The target is prefoldin subunit 2 from Saprolegniaceae.

Target sequence: MAEAQLNEQQVIATYKGMRNEVRQLAEKHAELELELHEHQRVADTLKGYDGSRRAFRMVGGVLVERTVAEVLPAVASNAEGIQKLIVQVADLLKQKEAAANAWQAQYNIRSQ

Starting nanobody, numbered sequentially along the chain: EVQLVESGGGLVQAGGSLRLSCVASGIGVNLDTMAWYRQPPGNERDWVATIVGSSIAYADSVKGRFTVSRDNAKNTLYLQMNSLEPEDTATYYCWDFMRNIWGQGTLVTVSS

The two are predicted to dock like this:
């Protein structure tokens, strides 16, 4: 007595949603890679200075005075977080791509 | 849209514990792409933990002391904080990184 069969419109709509999610994850992955590169560049620059050296940073339009010793650990910690997130997002992206491909194959959806 | 509200912050003595909650609400709510960040007084926001699908990662500074969990039936993300130290004093934020939505934050103060 089950009426759980999807119609063609539901199958296609679900697939398009899966493809959209894959695209959004891929875009986020690329954004994180750029953000990591920026953090690594800043950290590399700061490693070349003495820890007591003054560093001025523009944060939200406000100039903030810090030292290298204060800034470098924060930049490094946040770079670590971005590195972990990139790996996690890449794994989720692979999972979501596989799910979309399986759905497409199960219902013989033409690639669009 | 999705909204995030953190709660559970407060004053606690060093060595103590707190559990923070992040309640998500809105259409299309899920907890698949979440993070905890914290902002110590006068400092920049710092990474604490990420949860992406079934994968969880922690900053080295909290590993072994903090645990992330979620209750999908309640649309709630948790941060269990044990063995708290004064250096854990900060405003704690949850973040949906795919939707780029931050909560308002909850203050944790750890006294020595």
């Amino acid at each position: 007595m089950a009426e759980a069969q999807l119609n063609e419109q539901q199958v296609i709509a679900t697939y398009k949603g899966m493809r959209n999610e894959v695209r959004q994850l891929a875009e986020k992955h690329a954004e994180l890679e750029l953000e990591l590169h920026e953090h690594q560049r800043v950290a590399d620059t700061l490693k070349g200075y003495d820890g007591s050296r003054r560093a001025f940073r523009m944060v939200g339009g406000v100039l903030v005075e810090r030292t290298v010793a204060e800034v470098l650990p924060a930049v490094a910690s946040n770079a670590e977080g971005i590195q972990k997130l990139i790996v996690q997002v890449a794994d989720l992206l692979k999972q979501k791509e596989a799910a979309a491909n399986a759905w497409q194959a199960q219902y013989n959806i033409r690639s669009q | 849209e999705v909204q995030l509200v953190e709660s559970g912050g407060g004053l606690v003595q060093a060595g103590g514990s707190l559990r923070l909650s992040c309640v998500a609400s809105g259409i299309g709510v899920n907890l698949d792409t979440m993070a905890w960040y914290r902002q110590p007084p006068g400092n920049e926001r710092d990474w604490v933990a990420t949860i992406v699908g079934s994968s969880i990662a922690y900053a080295d500074s909290v590993k072994g002391r903090f645990t992330v969990s979620r209750d999908n039936a309640k649309n709630t993300l948790y941060l269990q904080m044990n063995s708290l130290e004064p250096e854990d004093t900060a405003t704690y934020y949850c973040w949906d990184f795919m939707r780029n939505i931050w909560g308002q934050g909850t203050l944790v103060t750890v006294s020595s």

Every structure and effect on binding described here is a prediction model's presumably reasonable guess, and none has been measured.

The first candidate combines D32->W in the nanobody's CDR1 loop with A57->L in CDR2, and it scores far below the starting design. Binder D32 has no steady partner, while A57 rests against target K84. With two bulkier, more hydrophobic side chains, the nanobody has no reliable predicted placement, so neither substitution can be singled out. The starting design remains the incumbent.

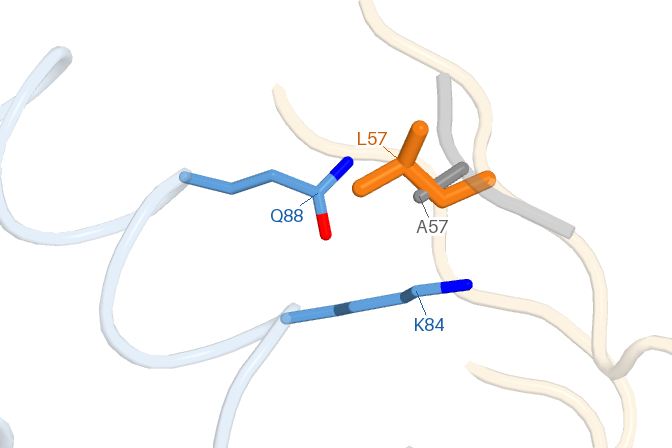
A57->L beside target K84 and Q88, with the old side chain in gray, the new one in orange and target residues in blue. Each close-up shows one of several predicted models, with close polar atoms joined by dashes; a bond that most other predictions lack is treated as absent in the text.

Pairing I56->P in CDR2 with F97->N in CDR3 is predicted to diminish binding greatly. Binder F97 lies against target K28, L85 and V89, whereas I56 only grazes target Q88. The candidate cannot be placed with confidence. A small polar amide is probably a poor replacement for the ring, and proline may also distort CDR2.

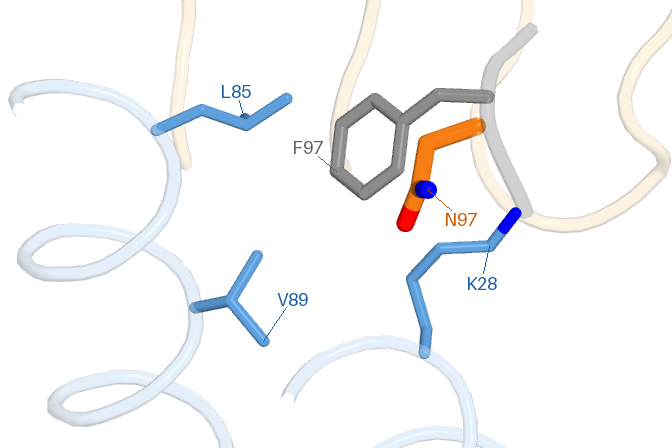
F97->N, overlaid on the earlier design's pose, with target K28, L85 and V89.

On its own, F97->W is superior by the score and becomes the incumbent. Tryptophan keeps the backbone hydrogen bond to target K28 and the packing against K28, L85 and V89. Elsewhere, binder V52 reaches target V89, and binder K63 no longer sits near the like charge of target K84. The larger ring may seat the whole nanobody a little differently.

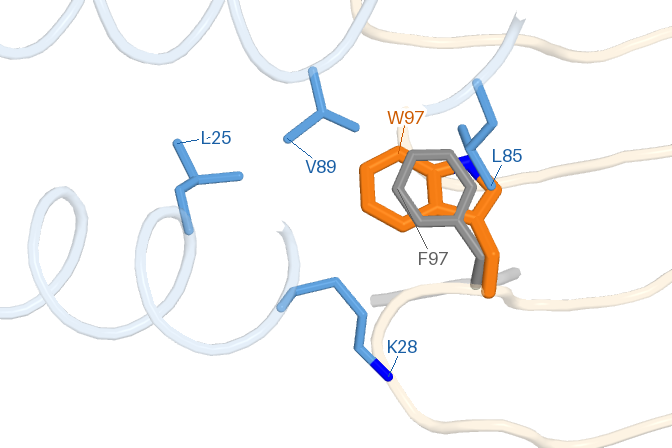
F97->W among target L25, K28, L85 and V89.

With T50->S, V52->I and S55->F, all in CDR2, the next candidate is expected to be a much weaker binder. In the incumbent, T50 and S55 both hydrogen-bond to target Q88, and V52 sits against target Q88, V89 and L92. No trustworthy pose emerges. Losing the serine hydroxyl at 55 while adding bulk plausibly spoils a close fit around that glutamine.

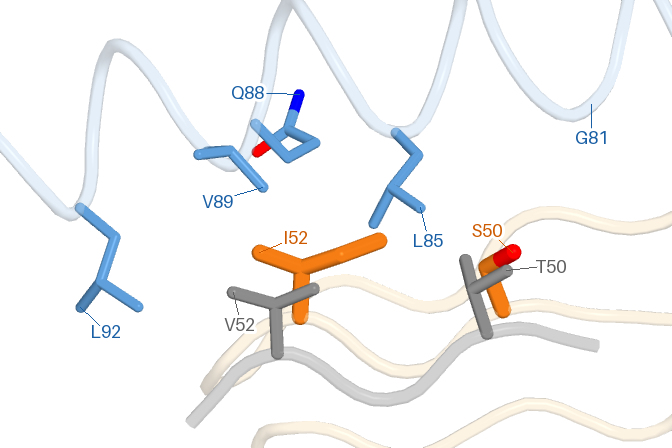
V52->I and T50->S with target G81, L85, Q88, V89 and L92.

I56->L together with W97->F scores below the incumbent. Either side chain at binder position 56 merely brushes target Q88. Phenylalanine covers the same target residues as tryptophan, but here lacks the backbone hydrogen bond to K28. The earlier gains also reverse: binder V52 leaves target V89, and binder K63 is back near target K84. That pattern suggests the smaller ring contributes to the drop.

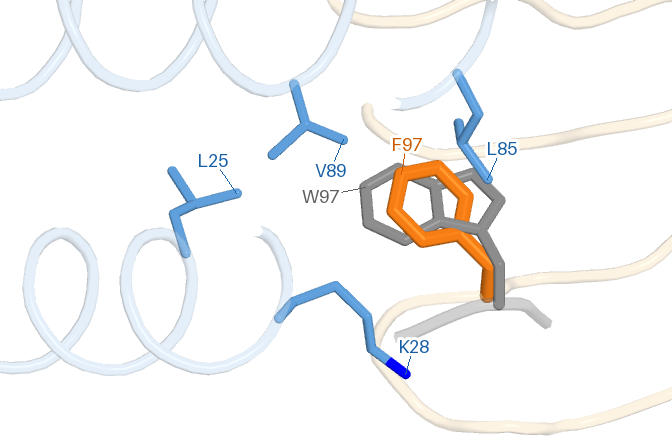
W97->F next to target L25, K28, L85 and V89.

A candidate carrying V52->L and S55->T is far inferior by the score. Leucine touches the same target residues as valine, namely Q88, V89 and L92. Threonine still meets target Q88, but both the backbone and side-chain hydrogen bonds made by serine disappear. Having a hydroxyl is apparently not enough, perhaps because the extra bulk at either position pushes it out of alignment.

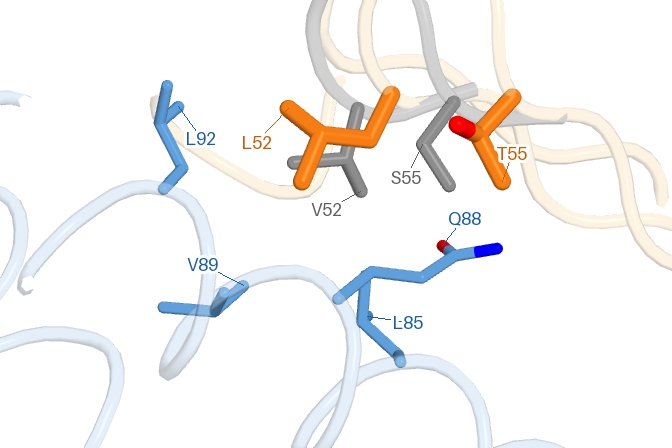
V52->L and S55->T facing target L85, Q88, V89 and L92.

The neighbouring substitutions S55->H and I56->N are predicted to diminish binding. Histidine retains the backbone hydrogen bond to target Q88 and gives up the side-chain one, while asparagine stays as peripheral as isoleucine. The missing serine bond is the likeliest cost.

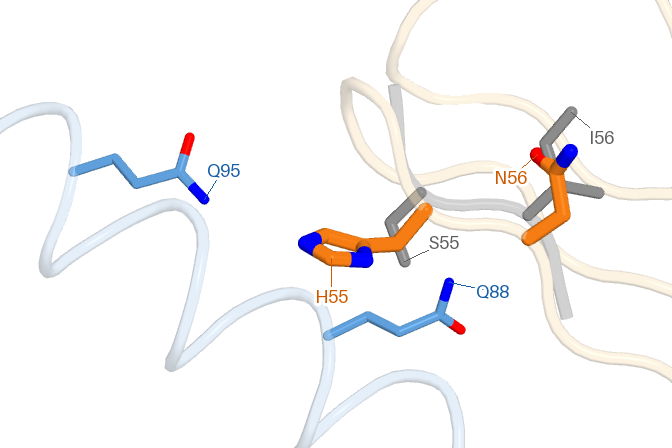
S55->H and I56->N near target Q88 and Q95.

Combining V52->F with W97->F gives a candidate that scores far below the incumbent. It has no dependable pose to inspect. Since the starting design accommodates F97, suspicion falls on binder position 52, where a ring may not fit the space valine occupies against target Q88, V89 and L92.

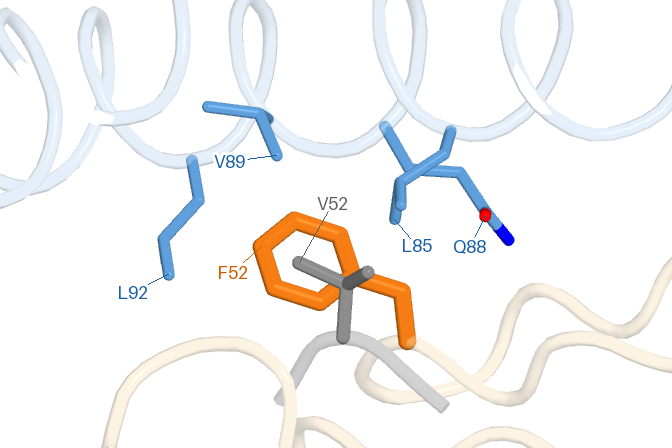
V52->F with target L85, Q88, V89 and L92.

T33->I in CDR1, joined by G53->S and A57->E in CDR2, is predicted to boost binding, and all three are carried forward. Binder I33 packs against target L92, where threonine had no steady contact, and S53 lightly touches the same leucine. Binder E57 lies along target K84 and Q88 and forms a salt bridge with the lysine.

The surroundings adjust too. Binder W97 reaches target L32 but loses its backbone bond to K28, while binder T50 leaves target L85 and trades its hydrogen bond to Q88 for packing. The added hydrophobic contact and charge pairing probably outweigh those losses, though the credit cannot be divided.

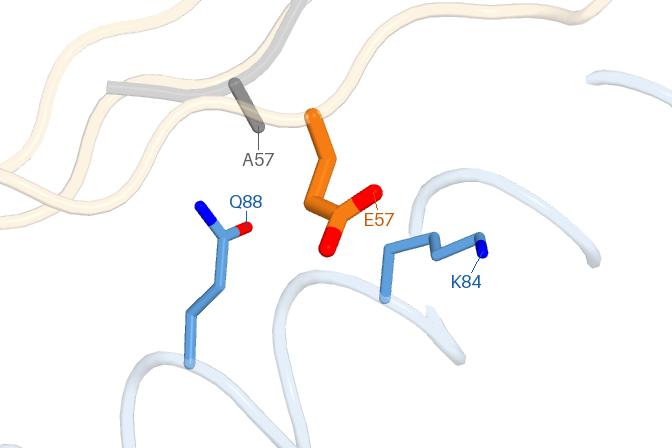
A57->E alongside target K84 and Q88.

With E57->S and W97->Q, the nanobody is expected to be a far weaker binder. Serine gains a hydrogen bond to target Q88 but forfeits the salt bridge to K84. Glutamine makes a backbone bond to target K28, yet packs only against L85, where tryptophan spanned target L25, K28, L32, L85 and V89. The new hydrogen bonds seem poor compensation for the lost charge pair and nonpolar coverage.

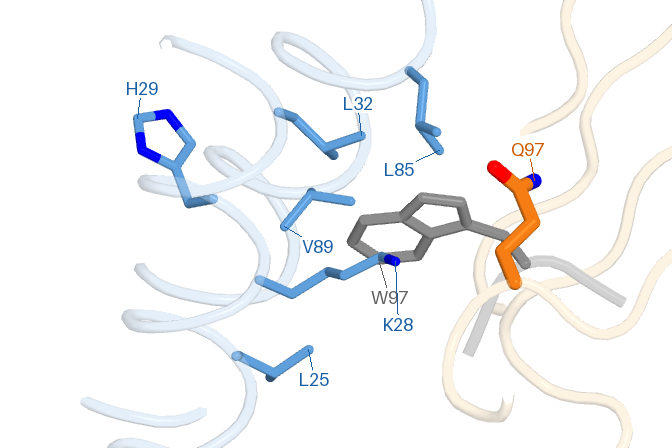
W97->Q amid target L25, K28, H29, L32, L85 and V89.

The pair D32->E and W97->F scores above the incumbent and replaces it. One methylene longer than aspartate, binder E32 reaches target L92 and forms a salt bridge with target K96, although it also approaches the like charge of target E21. Binder F97 lets go of target L25, keeps the rest of the patch and regains the backbone bond to K28. Binder T50 and W95 now rest on target L85, and binder M98 on target Q24. Phenylalanine trailed tryptophan earlier, so glutamate's reach is an appealing explanation, but it is not tested alone.

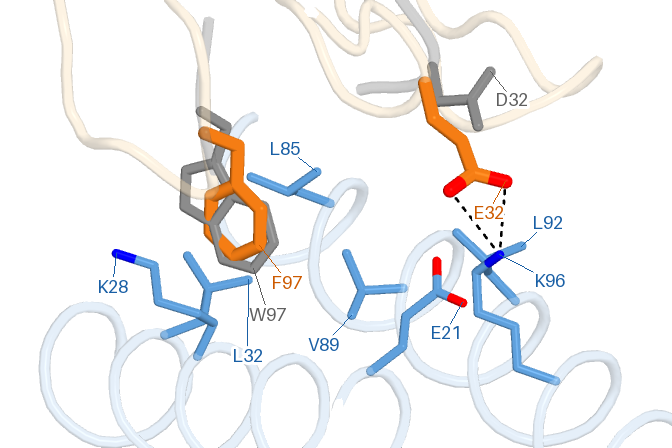
W97->F and D32->E with target E21, K28, L32, L85, V89, L92 and K96.

Introducing leucine three times, as V52->L, I56->L and F97->L, is predicted to diminish binding sharply. Binder L52 adds target V89 to its contacts, and L56 remains marginal. Binder L97, however, loses target L32 and V89 along with the backbone bond to K28, and binder T50 slips off target L85. A new backbone bond from binder Y58 to target K84 does not rescue the candidate. Thinner packing at 97 and crowding at 52 could both contribute.

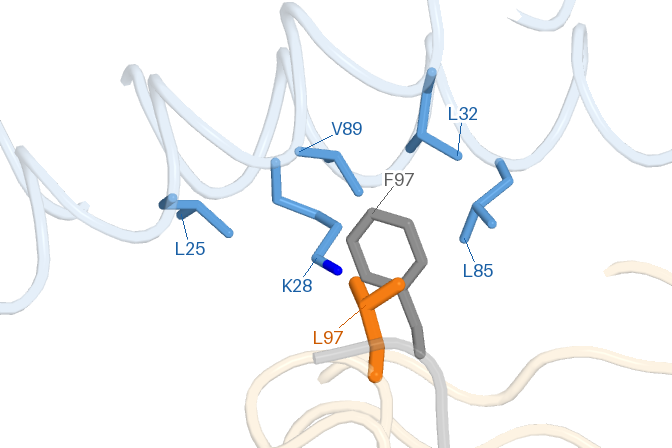
F97->L beside target L25, K28, L32, L85 and V89.

S53->E alone scores about level with the incumbent, which stays. Glutamate packs against target L92 where serine only skims it, but a charged side chain beside a leucine may offer little net benefit.

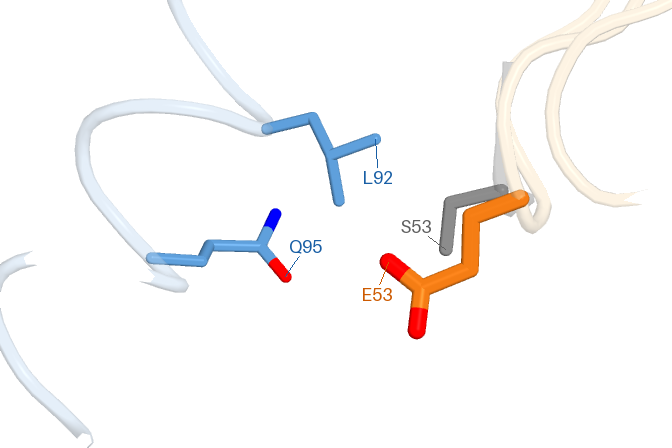
S53->E near target L92 and Q95.

V52->L with the CDR3 substitution M98->E is greatly inferior by the score. Methionine lies across target Q24, L25 and K28, and glutamate replaces that packing with just a backbone bond to K28. Binder L52 again reaches target V89, and binder Y58 bonds to target K84. Meanwhile binder I33 loses target L92, T50 loses target L85, and F97 loses its bond to target K28. Such scattered changes suggest a shifted interface on top of the missing methionine contacts.

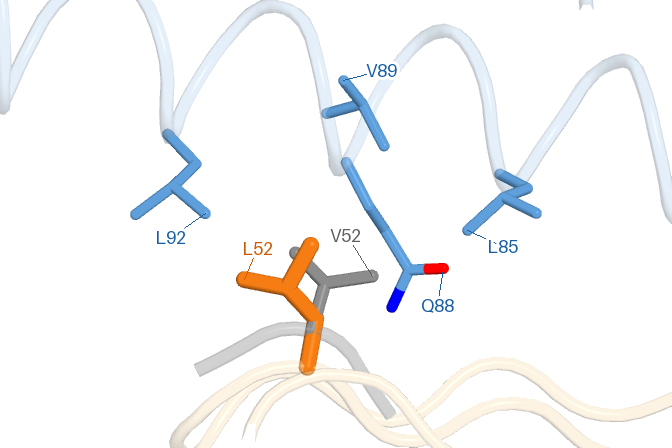
V52->L against target L85, Q88, V89 and L92.

Spread across all three loops, I33->S, S55->Y and F97->I yield what is expected to be a much weaker binder. Its position on the target is uncertain, so only the old contacts offer clues. The substitutions remove the hydrophobic partner of target L92 at position 33, the small serine bonded to target Q88, and the ring covering target K28, L32, L85 and V89.

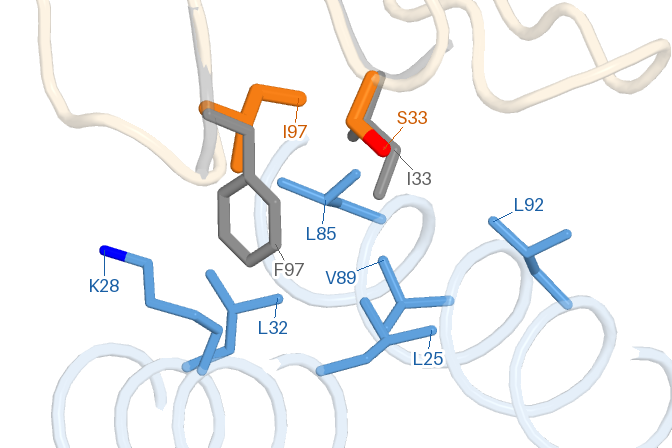
F97->I and I33->S, overlaid on the earlier design's pose, with target L25, K28, L32, L85, V89 and L92.

I33->V, T50->D and F97->V together are predicted to leave binding about unchanged, and the incumbent is kept. Binder V33 only grazes target L85, V89 and L92. Binder V97 holds the backbone bond to target K28 and packs against K28 and L85, but misses L32 and V89, and binder W95 loses target L85. Binder D50 gains a hydrogen bond to target Q88, which may offset the reduced packing. In this combination, at least, position 97 can do without a ring.

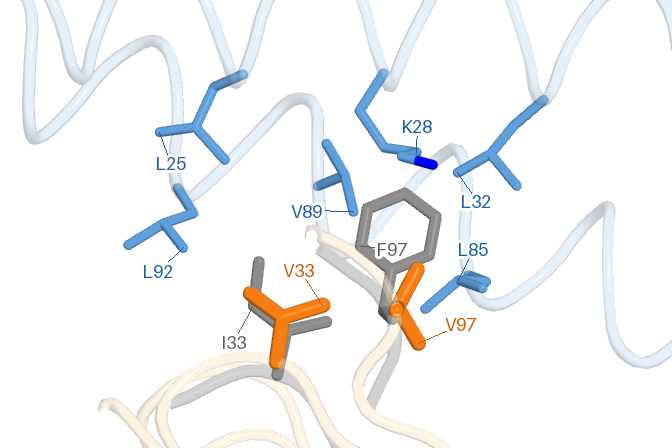
F97->V and I33->V with target L25, K28, L32, L85, V89 and L92.

The candidate with S53->F and F97->W scores below the incumbent. Binder F53 settles against target L92, and tryptophan makes the same contacts as the phenylalanine it replaces. However, binder E32 loses both target L92 and its salt bridge to K96, and binder W95 parts from target L85. One reading is that F53 displaces E32, although the larger ring at 97 might also suit this background less well.

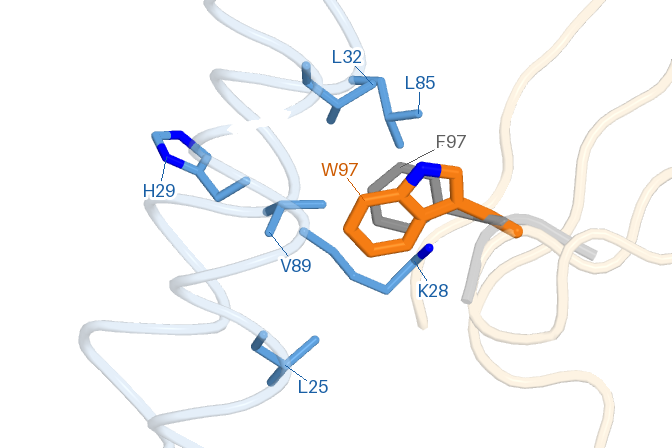
F97->W surrounded by target L25, K28, H29, L32, L85 and V89.

By the score, I56->E is roughly equal to the incumbent, and it is not adopted. Like isoleucine, glutamate makes only glancing contact with target Q88, and binder T50 loses target L85 at no evident cost. Position 56 appears to contribute little directly.

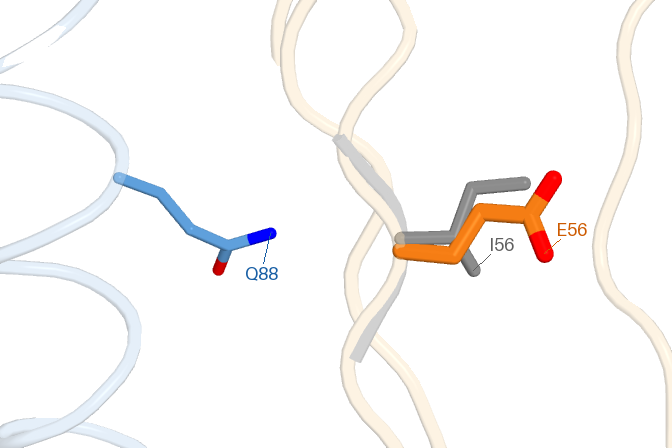
I56->E next to target Q88.

I33->D, E57->D and the CDR2 substitution Y58->W are predicted to diminish binding severely. In the incumbent, I33 meets target L92, E57 lies along target K84 and Q88, and Y58 just brushes target K84. The candidate has no convincing pose. A charge facing the leucine, a shorter reach at 57 and added bulk at 58 are all possible causes.

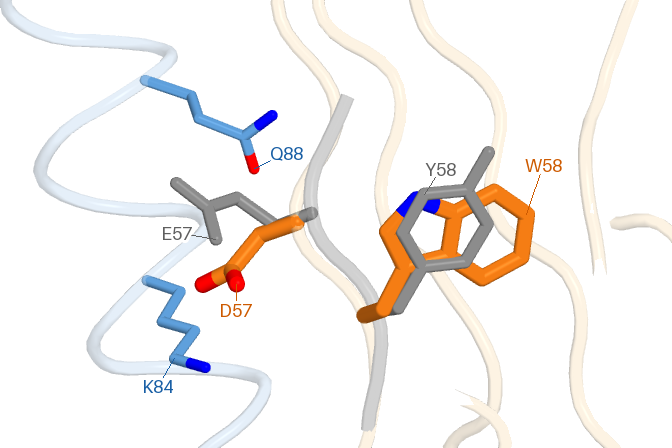
E57->D and Y58->W, overlaid on the earlier design's pose, with target K84 and Q88.

The best design overall carries D32->E, T33->I, G53->S and A57->E, with position 97 back at its original phenylalanine. It scores far above the starting nanobody, and its interface is predicted with confidence.

Final sequence: EVQLVESGGGLVQAGGSLRLSCVASGIGVNLEIMAWYRQPPGNERDWVATIVSSSIEYADSVKGRFTVSRDNAKNTLYLQMNSLEPEDTATYYCWDFMRNIWGQGTLVTVSS

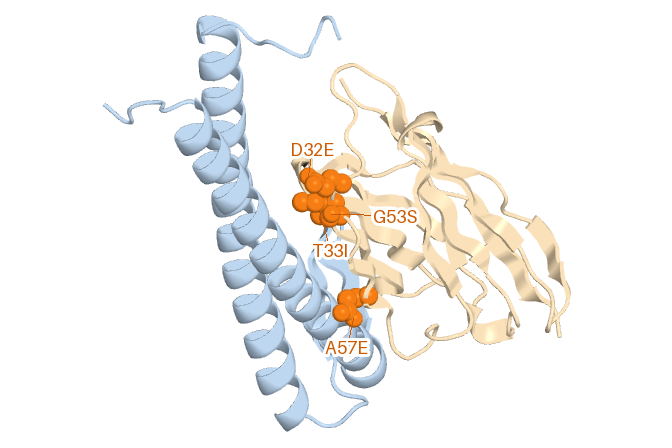
The final complex, with the target in pale blue, the binder in pale orange and side chains that differ from the start as orange spheres.

The predictions favor a binder that covers the nonpolar surface of this target's helices. In CDR3, that means a hydrophobic residue at 97 against target K28, L32, L85 and V89, and methionine at 98 across target Q24, L25 and K28. Phenylalanine or tryptophan at 97 features in every improvement, while valine holds level in one combination. In CDR2, they favor compact residues: T50 on target L85, V52 against target Q88 and L92, and S55 hydrogen-bonded to target Q88.

Around that core, the predicted gains come in combinations that place a hydrophobic side chain at binder position 33 against target L92, or long acidic ones at 32 and 57 near target K96 and K84. The framework, left unvaried, also takes part: binder E44 forms salt bridges with target R57 and R66, binder R45 and W47 make backbone bonds to target N78, and binder D46 bonds to target S77.

Binder positions 53 and 56 each accept glutamate with little predicted effect. The changes to avoid, though all were seen alongside other substitutions, are larger side chains at 52 or 55, serine or aspartate at 33, and polar replacements at 97 or 98.